Researcher: Which surface of the target does this binder cover?

Modeller: A patch of strands and neighbouring loops, with a helix at its edge, on a DUF4343 domain-containing protein from Chitinophagaceae. It mixes hydrophobic and charged side chains with exposed backbone. All structures and binding outcomes here are computed predictions, not measurements.

Researcher: The target sequence is: MSLYDTLVARLEGKWTIRSIQLRQTGQLSARDFSTFIKPVVPNIFIAGIFQNKEDFKKVTEELSDAEEILISTIIPDIQAEARFYIMNGVVMDLAFYEGSADLQAGEKFAADFIAENKGGLPQAVVVDITFSGQTGWFVLEFNACWVQG

The starting 63-residue minibinder, our first baseline, is: MEERLGGFTIEEVMTFLSKFGEDFPRLEEKIKNAKSEEERKKYEEQYEKAERILEEFLEAISQ

Structure prediction before any mutation:
Amino acid sequence: MSLYDTLVARLEGKWTIRSIQLRQTGQLSARDFSTFIKPVVPNIFIAGIFQNKEDFKKVTEELSDAEEILISTIIPDIQAEARFYIMNGVVMDLAFYEGSADLQAGEKFAADFIAENKGGLPQAVVVDITFSGQTGWFVLEFNACWVQG
Amino acid sequence: MEERLGGFTIEEVMTFLSKFGEDFPRLEEKIKNAKSEEERKKYEEQYEKAERILEEFLEAISQ
Repeated sequence: MSLYDTLVARLEGKWTIRSIQLRQTGQLSARDFSTFIKPVVPNIFIAGIFQNKEDFKKVTEELSDAEEILISTIIPDIQAEARFYIMNGVVMDLAFYEGSADLQAGEKFAADFIAENKGGLPQAVVVDITFSGQTGWFVLEFNACWVQG
Repeated sequence: MEERLGGFTIEEVMTFLSKFGEDFPRLEEKIKNAKSEEERKKYEEQYEKAERILEEFLEAISQ
């Protein structure tokens, strides 16, 4: 497990807006489903929303009950996603990949986030932020792998 | 792991480079599949920004 795999779970709630919990696959009960579940170790299963324990076990049956996962509440009405390359605590530039939103507000959000959090971040890191019509901009994750390309 | 390039760890360098390796092909596909000239120019501009960021990063790690 790299230093960065759980970084998003350690941020203050004002940046992530959603509940994010580090759990183990064996710790989930029926009330935990209807959340977004992703592996801590990248890509050992495809992240998503699982309707029940049986569906979850189909993708995790070869994993130990101690395998780490992140569970998070679902934020509706996602309208945009922006990727920032960060070097030495400096936001290098905005690559606005998908959707539309107030880009200037997104850039300010990212700058504010980095100004407050750079001491706990790697000196080179990619940060994805996301805009919801219900919550505004929030930090989605770090160093995300876009394997579906 | 203990060696640093331009003040970055090897893990930081490899991770950053891997994201460029993912992003350039994705942007190339978006440019190729663009539905309008405006959409194509949007992705071409993003590609150019990513190129400049990568160039600056490579310069930083080369000292």

What does F16M do in the binder's first helix?

Modeller: The modelled interaction is about the same, so the baseline stays. Methionine keeps phenylalanine's packing against target Y85, A124 and V125 but loses M87 and V126. Another hydrophobic side chain apparently suffices.

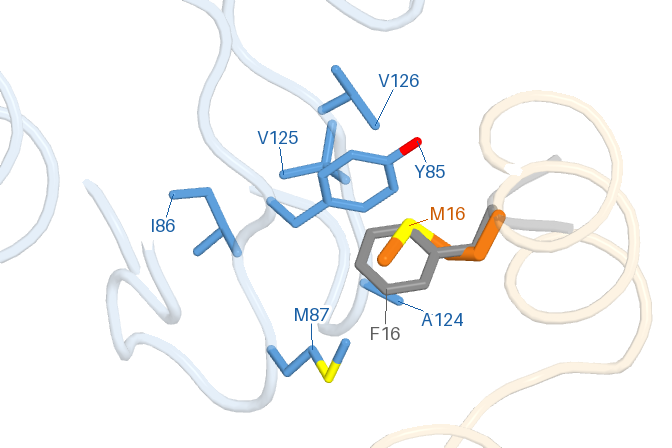
F16M is shown near target Y85, M87 and A124, with the old side chain gray, the new one orange and target residues blue. The close-ups each come from a single predicted structure, whose polar contacts are dashed; a bond that most other predictions lack is treated as absent in the text.

Researcher: And E12D/E22R, in the same helix?

Modeller: The predicted interaction gets far weaker. Binder E12 lay against target P122 and Q123, hydrogen-bonding to the latter's backbone, while the shorter aspartate hardly reaches. Binder E22 touched target C145 and bonded to the W146 backbone, whereas arginine only grazes W146. Either loss could be responsible.

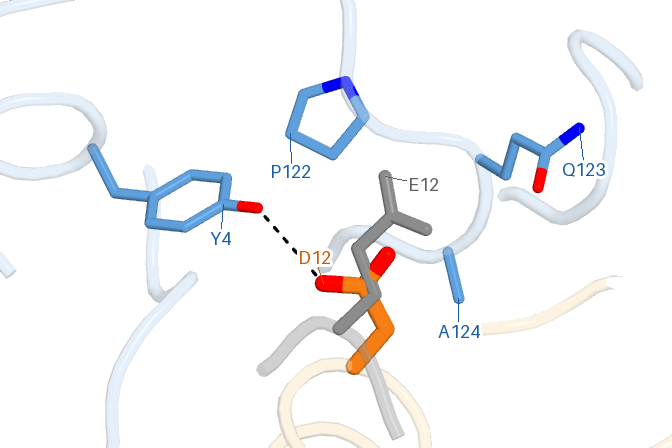
E12D is shown beside target P122, Q123 and A124.

Researcher: What about F16I?

Modeller: Predicted binding is essentially unchanged, and F16 stays. Like methionine, isoleucine retains target Y85, A124 and V125 and gives up M87 and V126, suggesting that the aromatic ring is dispensable.

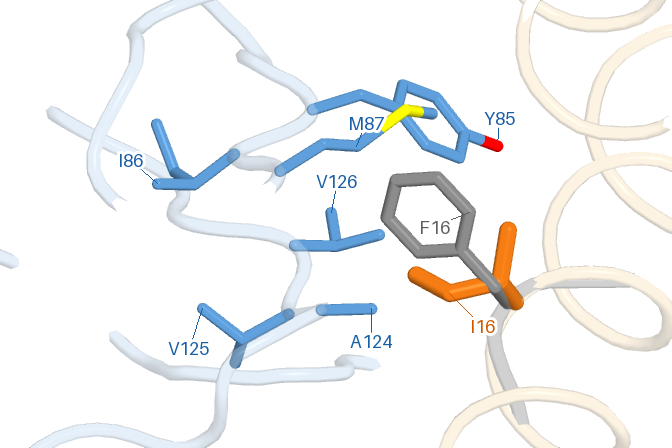
F16I is shown among target Y85, M87, A124 and V125.

Researcher: How does F8I/K19E/K42Q/Q46F fare?

Modeller: This mutant has a much weaker modelled interaction. In the first helix, K19E gains a salt bridge to target R83 but loses hydrogen bonds to Y85 and the N143 and A144 backbone. The loop mutation F8I trades target N88 and Q123 for M87. In the second helix, K42Q loses only marginal contacts, and Q46F exchanges target F96 for L94 and A95. The lost hydrogen bonds may matter, but no mutation is isolated.

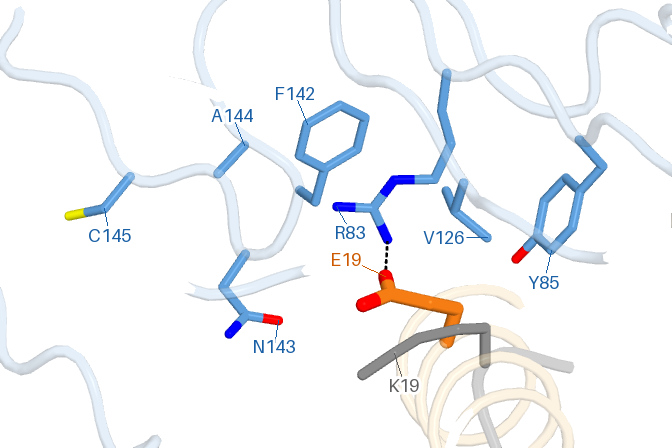
K19E is shown with target R83, Y85, N143 and A144.

Researcher: What happens with T15V, in the first helix?

Modeller: The modelled interaction gets stronger, making this the baseline. Both side chains rest against target N143, so the contacts don't explain the gain. Replacing a hydroxyl with a methyl may suit a partly buried position.

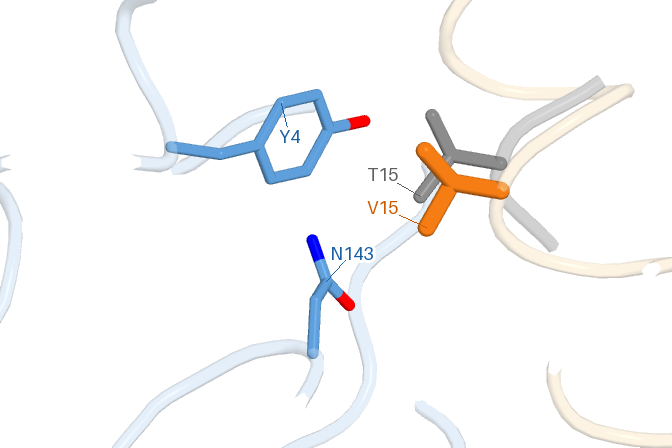
T15V is shown near target Y4 and N143.

Researcher: And S18F, one turn along?

Modeller: It weakens the predicted interaction and is dropped. Serine had no lasting contact, while phenylalanine reaches target C145, W146 and V147. However, binder K19 loses its bonds to the target's N143 and A144 backbone and sits near the similarly positive target R83, which may outweigh the added packing.

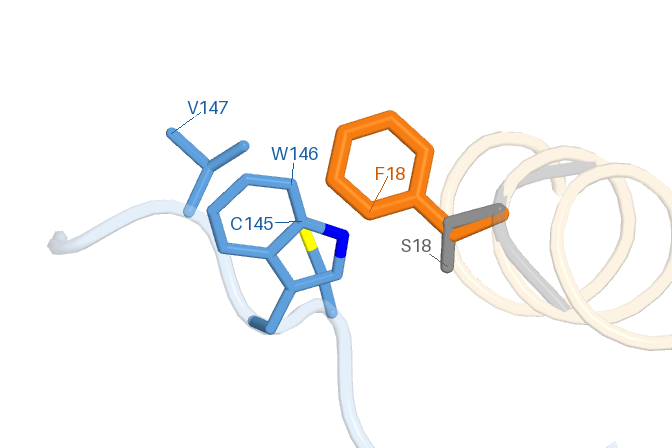
S18F is shown beside target C145, W146 and V147.

Researcher: What about D23E/A50E, one in each helix?

Modeller: Computed binding weakens sharply. Binder position 23 keeps its salt bridge to target R83 but loses its hydrogen bond to Y85. Binder position 50, previously without steady contact, now bonds to that tyrosine, while the backbone of binder K19 and F20 lets go of it. Disturbing this network plausibly costs more than the new bond returns.

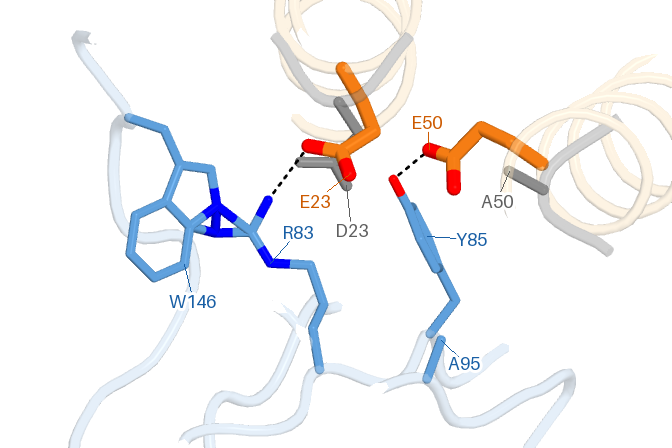
D23E/A50E is shown around target R83 and Y85.

Researcher: What does E12Y do?

Modeller: The modelled interaction becomes far weaker. Glutamate fitted against target P122, Q123 and A124 and bonded to the Q123 backbone. With tyrosine, the binder cannot be placed reliably, so there are no new contacts to interpret. The site may need glutamate's particular reach and chemistry.

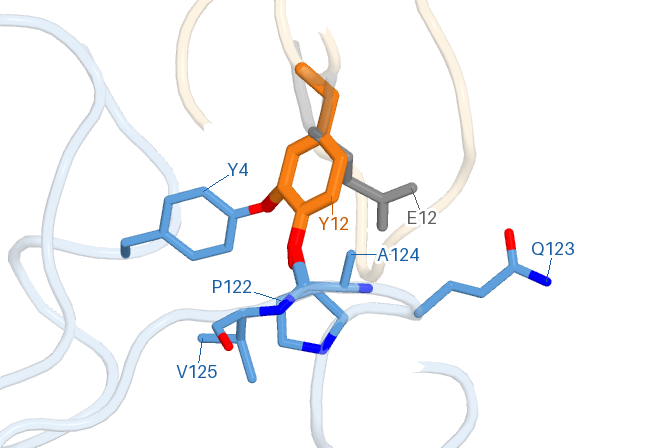
E12Y is shown near target P122, Q123 and A124.

Researcher: And S18F/K19G/G21A/E37S?

Modeller: Together they strengthen the predicted interaction, and all four join V15 in the baseline. Binder F18 gains packing against target C145 and W146. Binder G19 loses lysine's side-chain contacts but keeps the backbone bond to target Y85. Binder M14 now touches target C145, and binder V15 trades target N143 for V126 and A144. Binder positions 21 and 37 have no steady contact before or after. Since S18F alone hurt, removing the lysine may help accommodate the ring, though the other mutations could contribute.

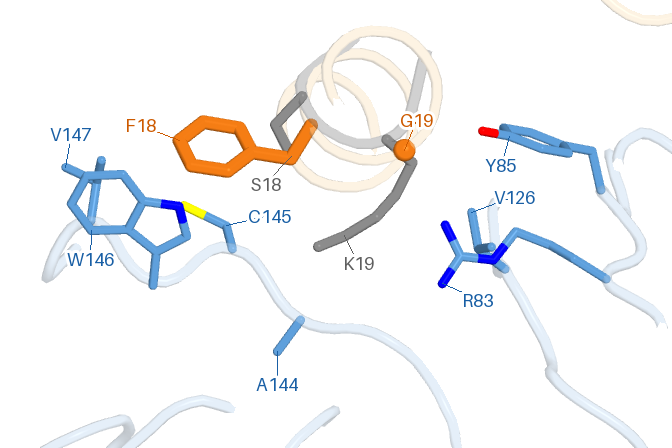
S18F/K19G is shown with target R83, Y85, C145 and W146.

Researcher: How about F57N, in the second helix?

Modeller: Much weaker binding is predicted, with no dependable placement of the binder. Phenylalanine lay against target M87. The smaller, polar asparagine probably cannot replace that hydrophobic contact, and might also unsettle the binder's fold.

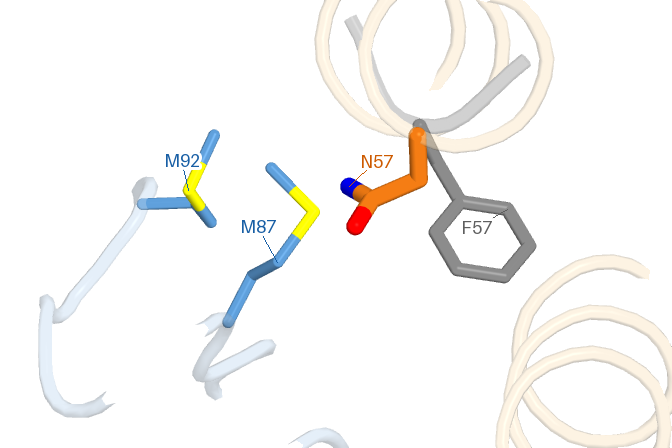
F57N is overlaid on the baseline pose beside target M87 and M92.

Researcher: What comes of E12K/E22Y/R26L/A50S?

Modeller: The computed interaction is far weaker, and the binding arrangement is uncertain. The mutant removes binder E12, which bonded to the target's Q123 backbone, and binder E22, which in this baseline pairs with target R83. Binder R26 touched target F96, while binder A50 had no steady partner. Losing the acids is a plausible but unproven cause.

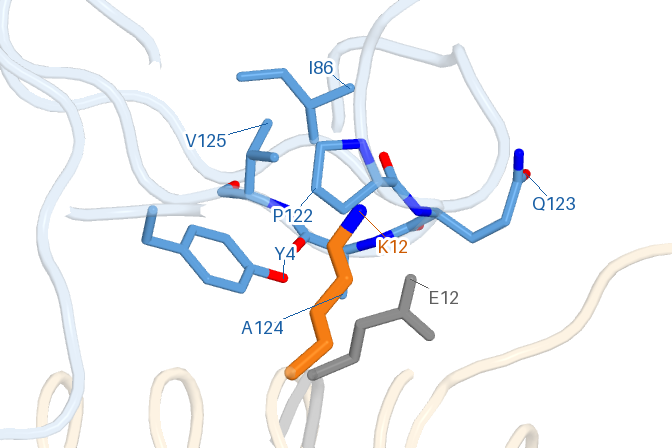
E12K is overlaid on the baseline pose near target P122, Q123 and A124.

Researcher: And G19W?

Modeller: The modelled interaction hardly changes, so glycine stays. Tryptophan keeps the backbone bond to target Y85, adds packing against R83, Y85, V126 and N143, and bonds to the A144 backbone. Meanwhile, binder E22 loses its salt bridge to target R83, so gains and losses may cancel.

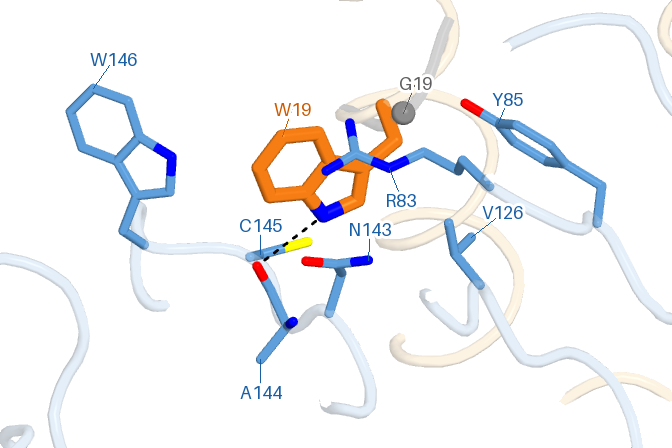
G19W is shown among target R83, Y85, V126 and N143.

Researcher: What does F16N/D23E give?

Modeller: A far weaker predicted interaction, with the binder shifted. Binder position 16 leaves the hydrophobic patch around target Y85, M87 and V126 and bonds to Y4 and the C145 backbone. Binder position 23 abandons target R83 and Y85 for W146 and Q148. Asparagine probably suits that patch poorly, but D23E may share the blame.

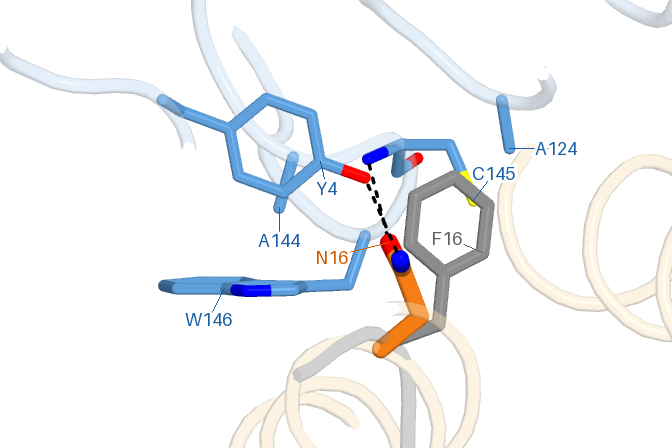
F16N is shown near target Y4 and C145, with the old binder overlaid on the new pose.

Researcher: What about R26Y/Q46K?

Modeller: Modelled binding gets much weaker. Binder position 26, in the first helix, moves from target F96 and R83 to hydrogen-bond with E98. Binder position 46 keeps target F96 but loses its packing against Y97 and its bond to that residue's backbone. Binder L27 and K42 also lose contact with this target strand, so a looser hold there may explain the result.

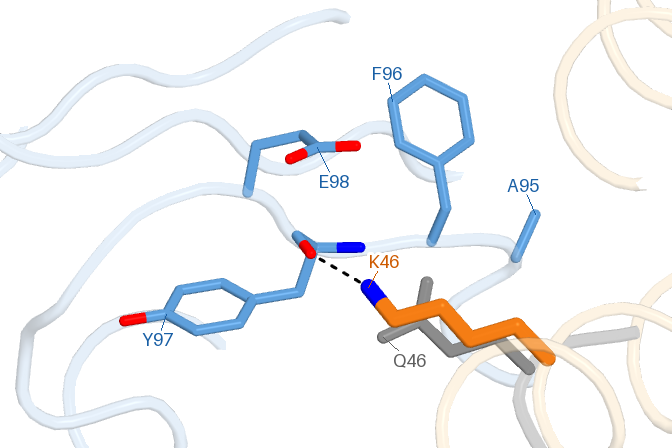
Q46K is shown beside target A95, F96, Y97 and E98.

Researcher: And E11I/M14F/F18M/R26G, all in the first helix?

Modeller: The predicted interaction weakens greatly, and the binder changes position. None of the new residues holds a steady contact. Binder E11 had engaged target S2 and Y4, binder M14 and F18 had covered target C145 and W146 between them, and binder R26 had touched target F96. Their separate contributions are unknown.

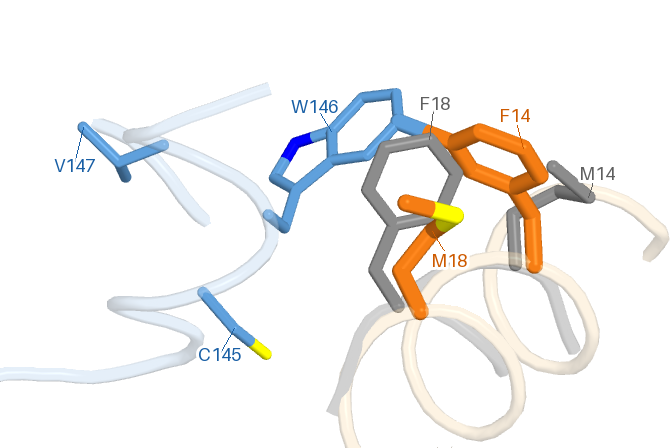
M14F/F18M is shown near target C145, W146 and V147.

Researcher: How does F16M/R26S fare?

Modeller: The modelled interaction gets stronger, and this becomes the baseline. Methionine keeps target Y85, M87 and A124 while releasing I86, V125 and V126. Serine gives up target F96 but removes a positive charge near R83. Binder D23 now touches target F96, and binder Q46 bonds to the target's A95 backbone. Relieved repulsion is plausible, since F16M alone was neutral in an earlier baseline. Yet the other mutants that removed binder R26 fared badly, so the accompanying mutations or the choice of replacement must matter too.

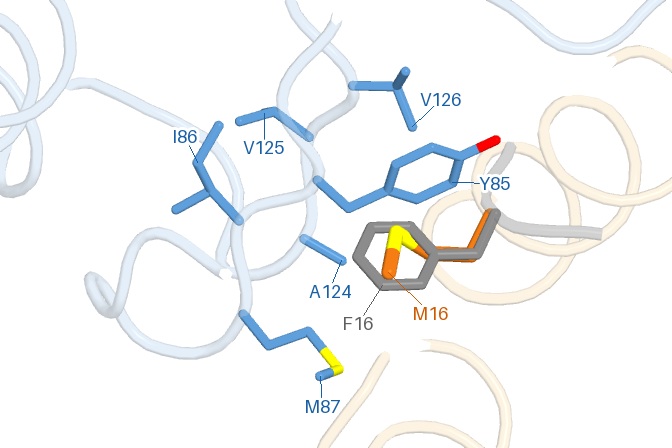
F16M is shown with target Y85, M87, A124 and V126.

Researcher: Which design is best overall?

Modeller: This baseline, carrying T15V/F16M/S18F/K19G/G21A/R26S/E37S. Its predicted interaction is far stronger than the starting design's, and its interface is modelled with confidence.

Its sequence is: MEERLGGFTIEEVMVMLFGFAEDFPSLEEKIKNAKSSEERKKYEEQYEKAERILEEFLEAISQ

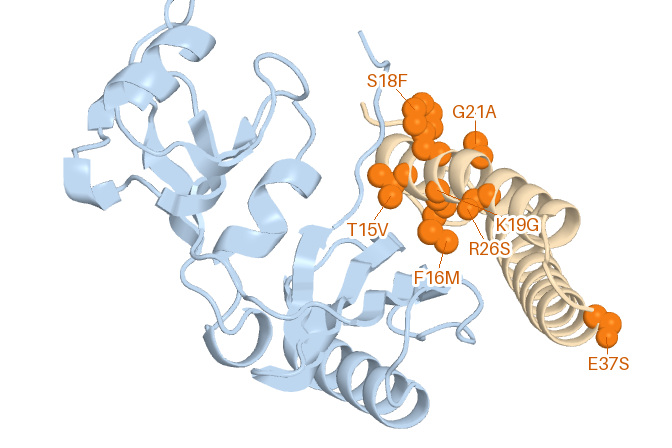
The final complex is shown with the target pale blue, the binder pale orange and side chains that differ from the start as orange spheres.

Researcher: So what does this target want from a binder?

Modeller: The predictions favor a hydrophobic centre, with binder position 16 against target Y85 and A124 and binder F57 against target M87. Phenylalanine, methionine and isoleucine all appear to serve at 16. Nearby, they favor valine at binder position 15. Binder F18 over target C145 and W146 was part of a gain only in a combination that replaced binder K19, where glycine and tryptophan then scored alike.

Around that centre, the favored design keeps precise polar contacts: binder E12 to the target's Q123 backbone, binder D23 to target R83 and Y85, binder E22 to target R83, and binder Q46 to target A95 and Y97. It has a small, neutral serine at binder position 26. Of these, only position 12 was changed alone.

The predictions argue against replacing binder E12 or putting asparagine at 57 and, less directly, against a polar residue at 16, a longer acid at 23, or positive charge beside target R83. Extra contacts seem to offer little when they displace existing hydrogen bonds and salt bridges.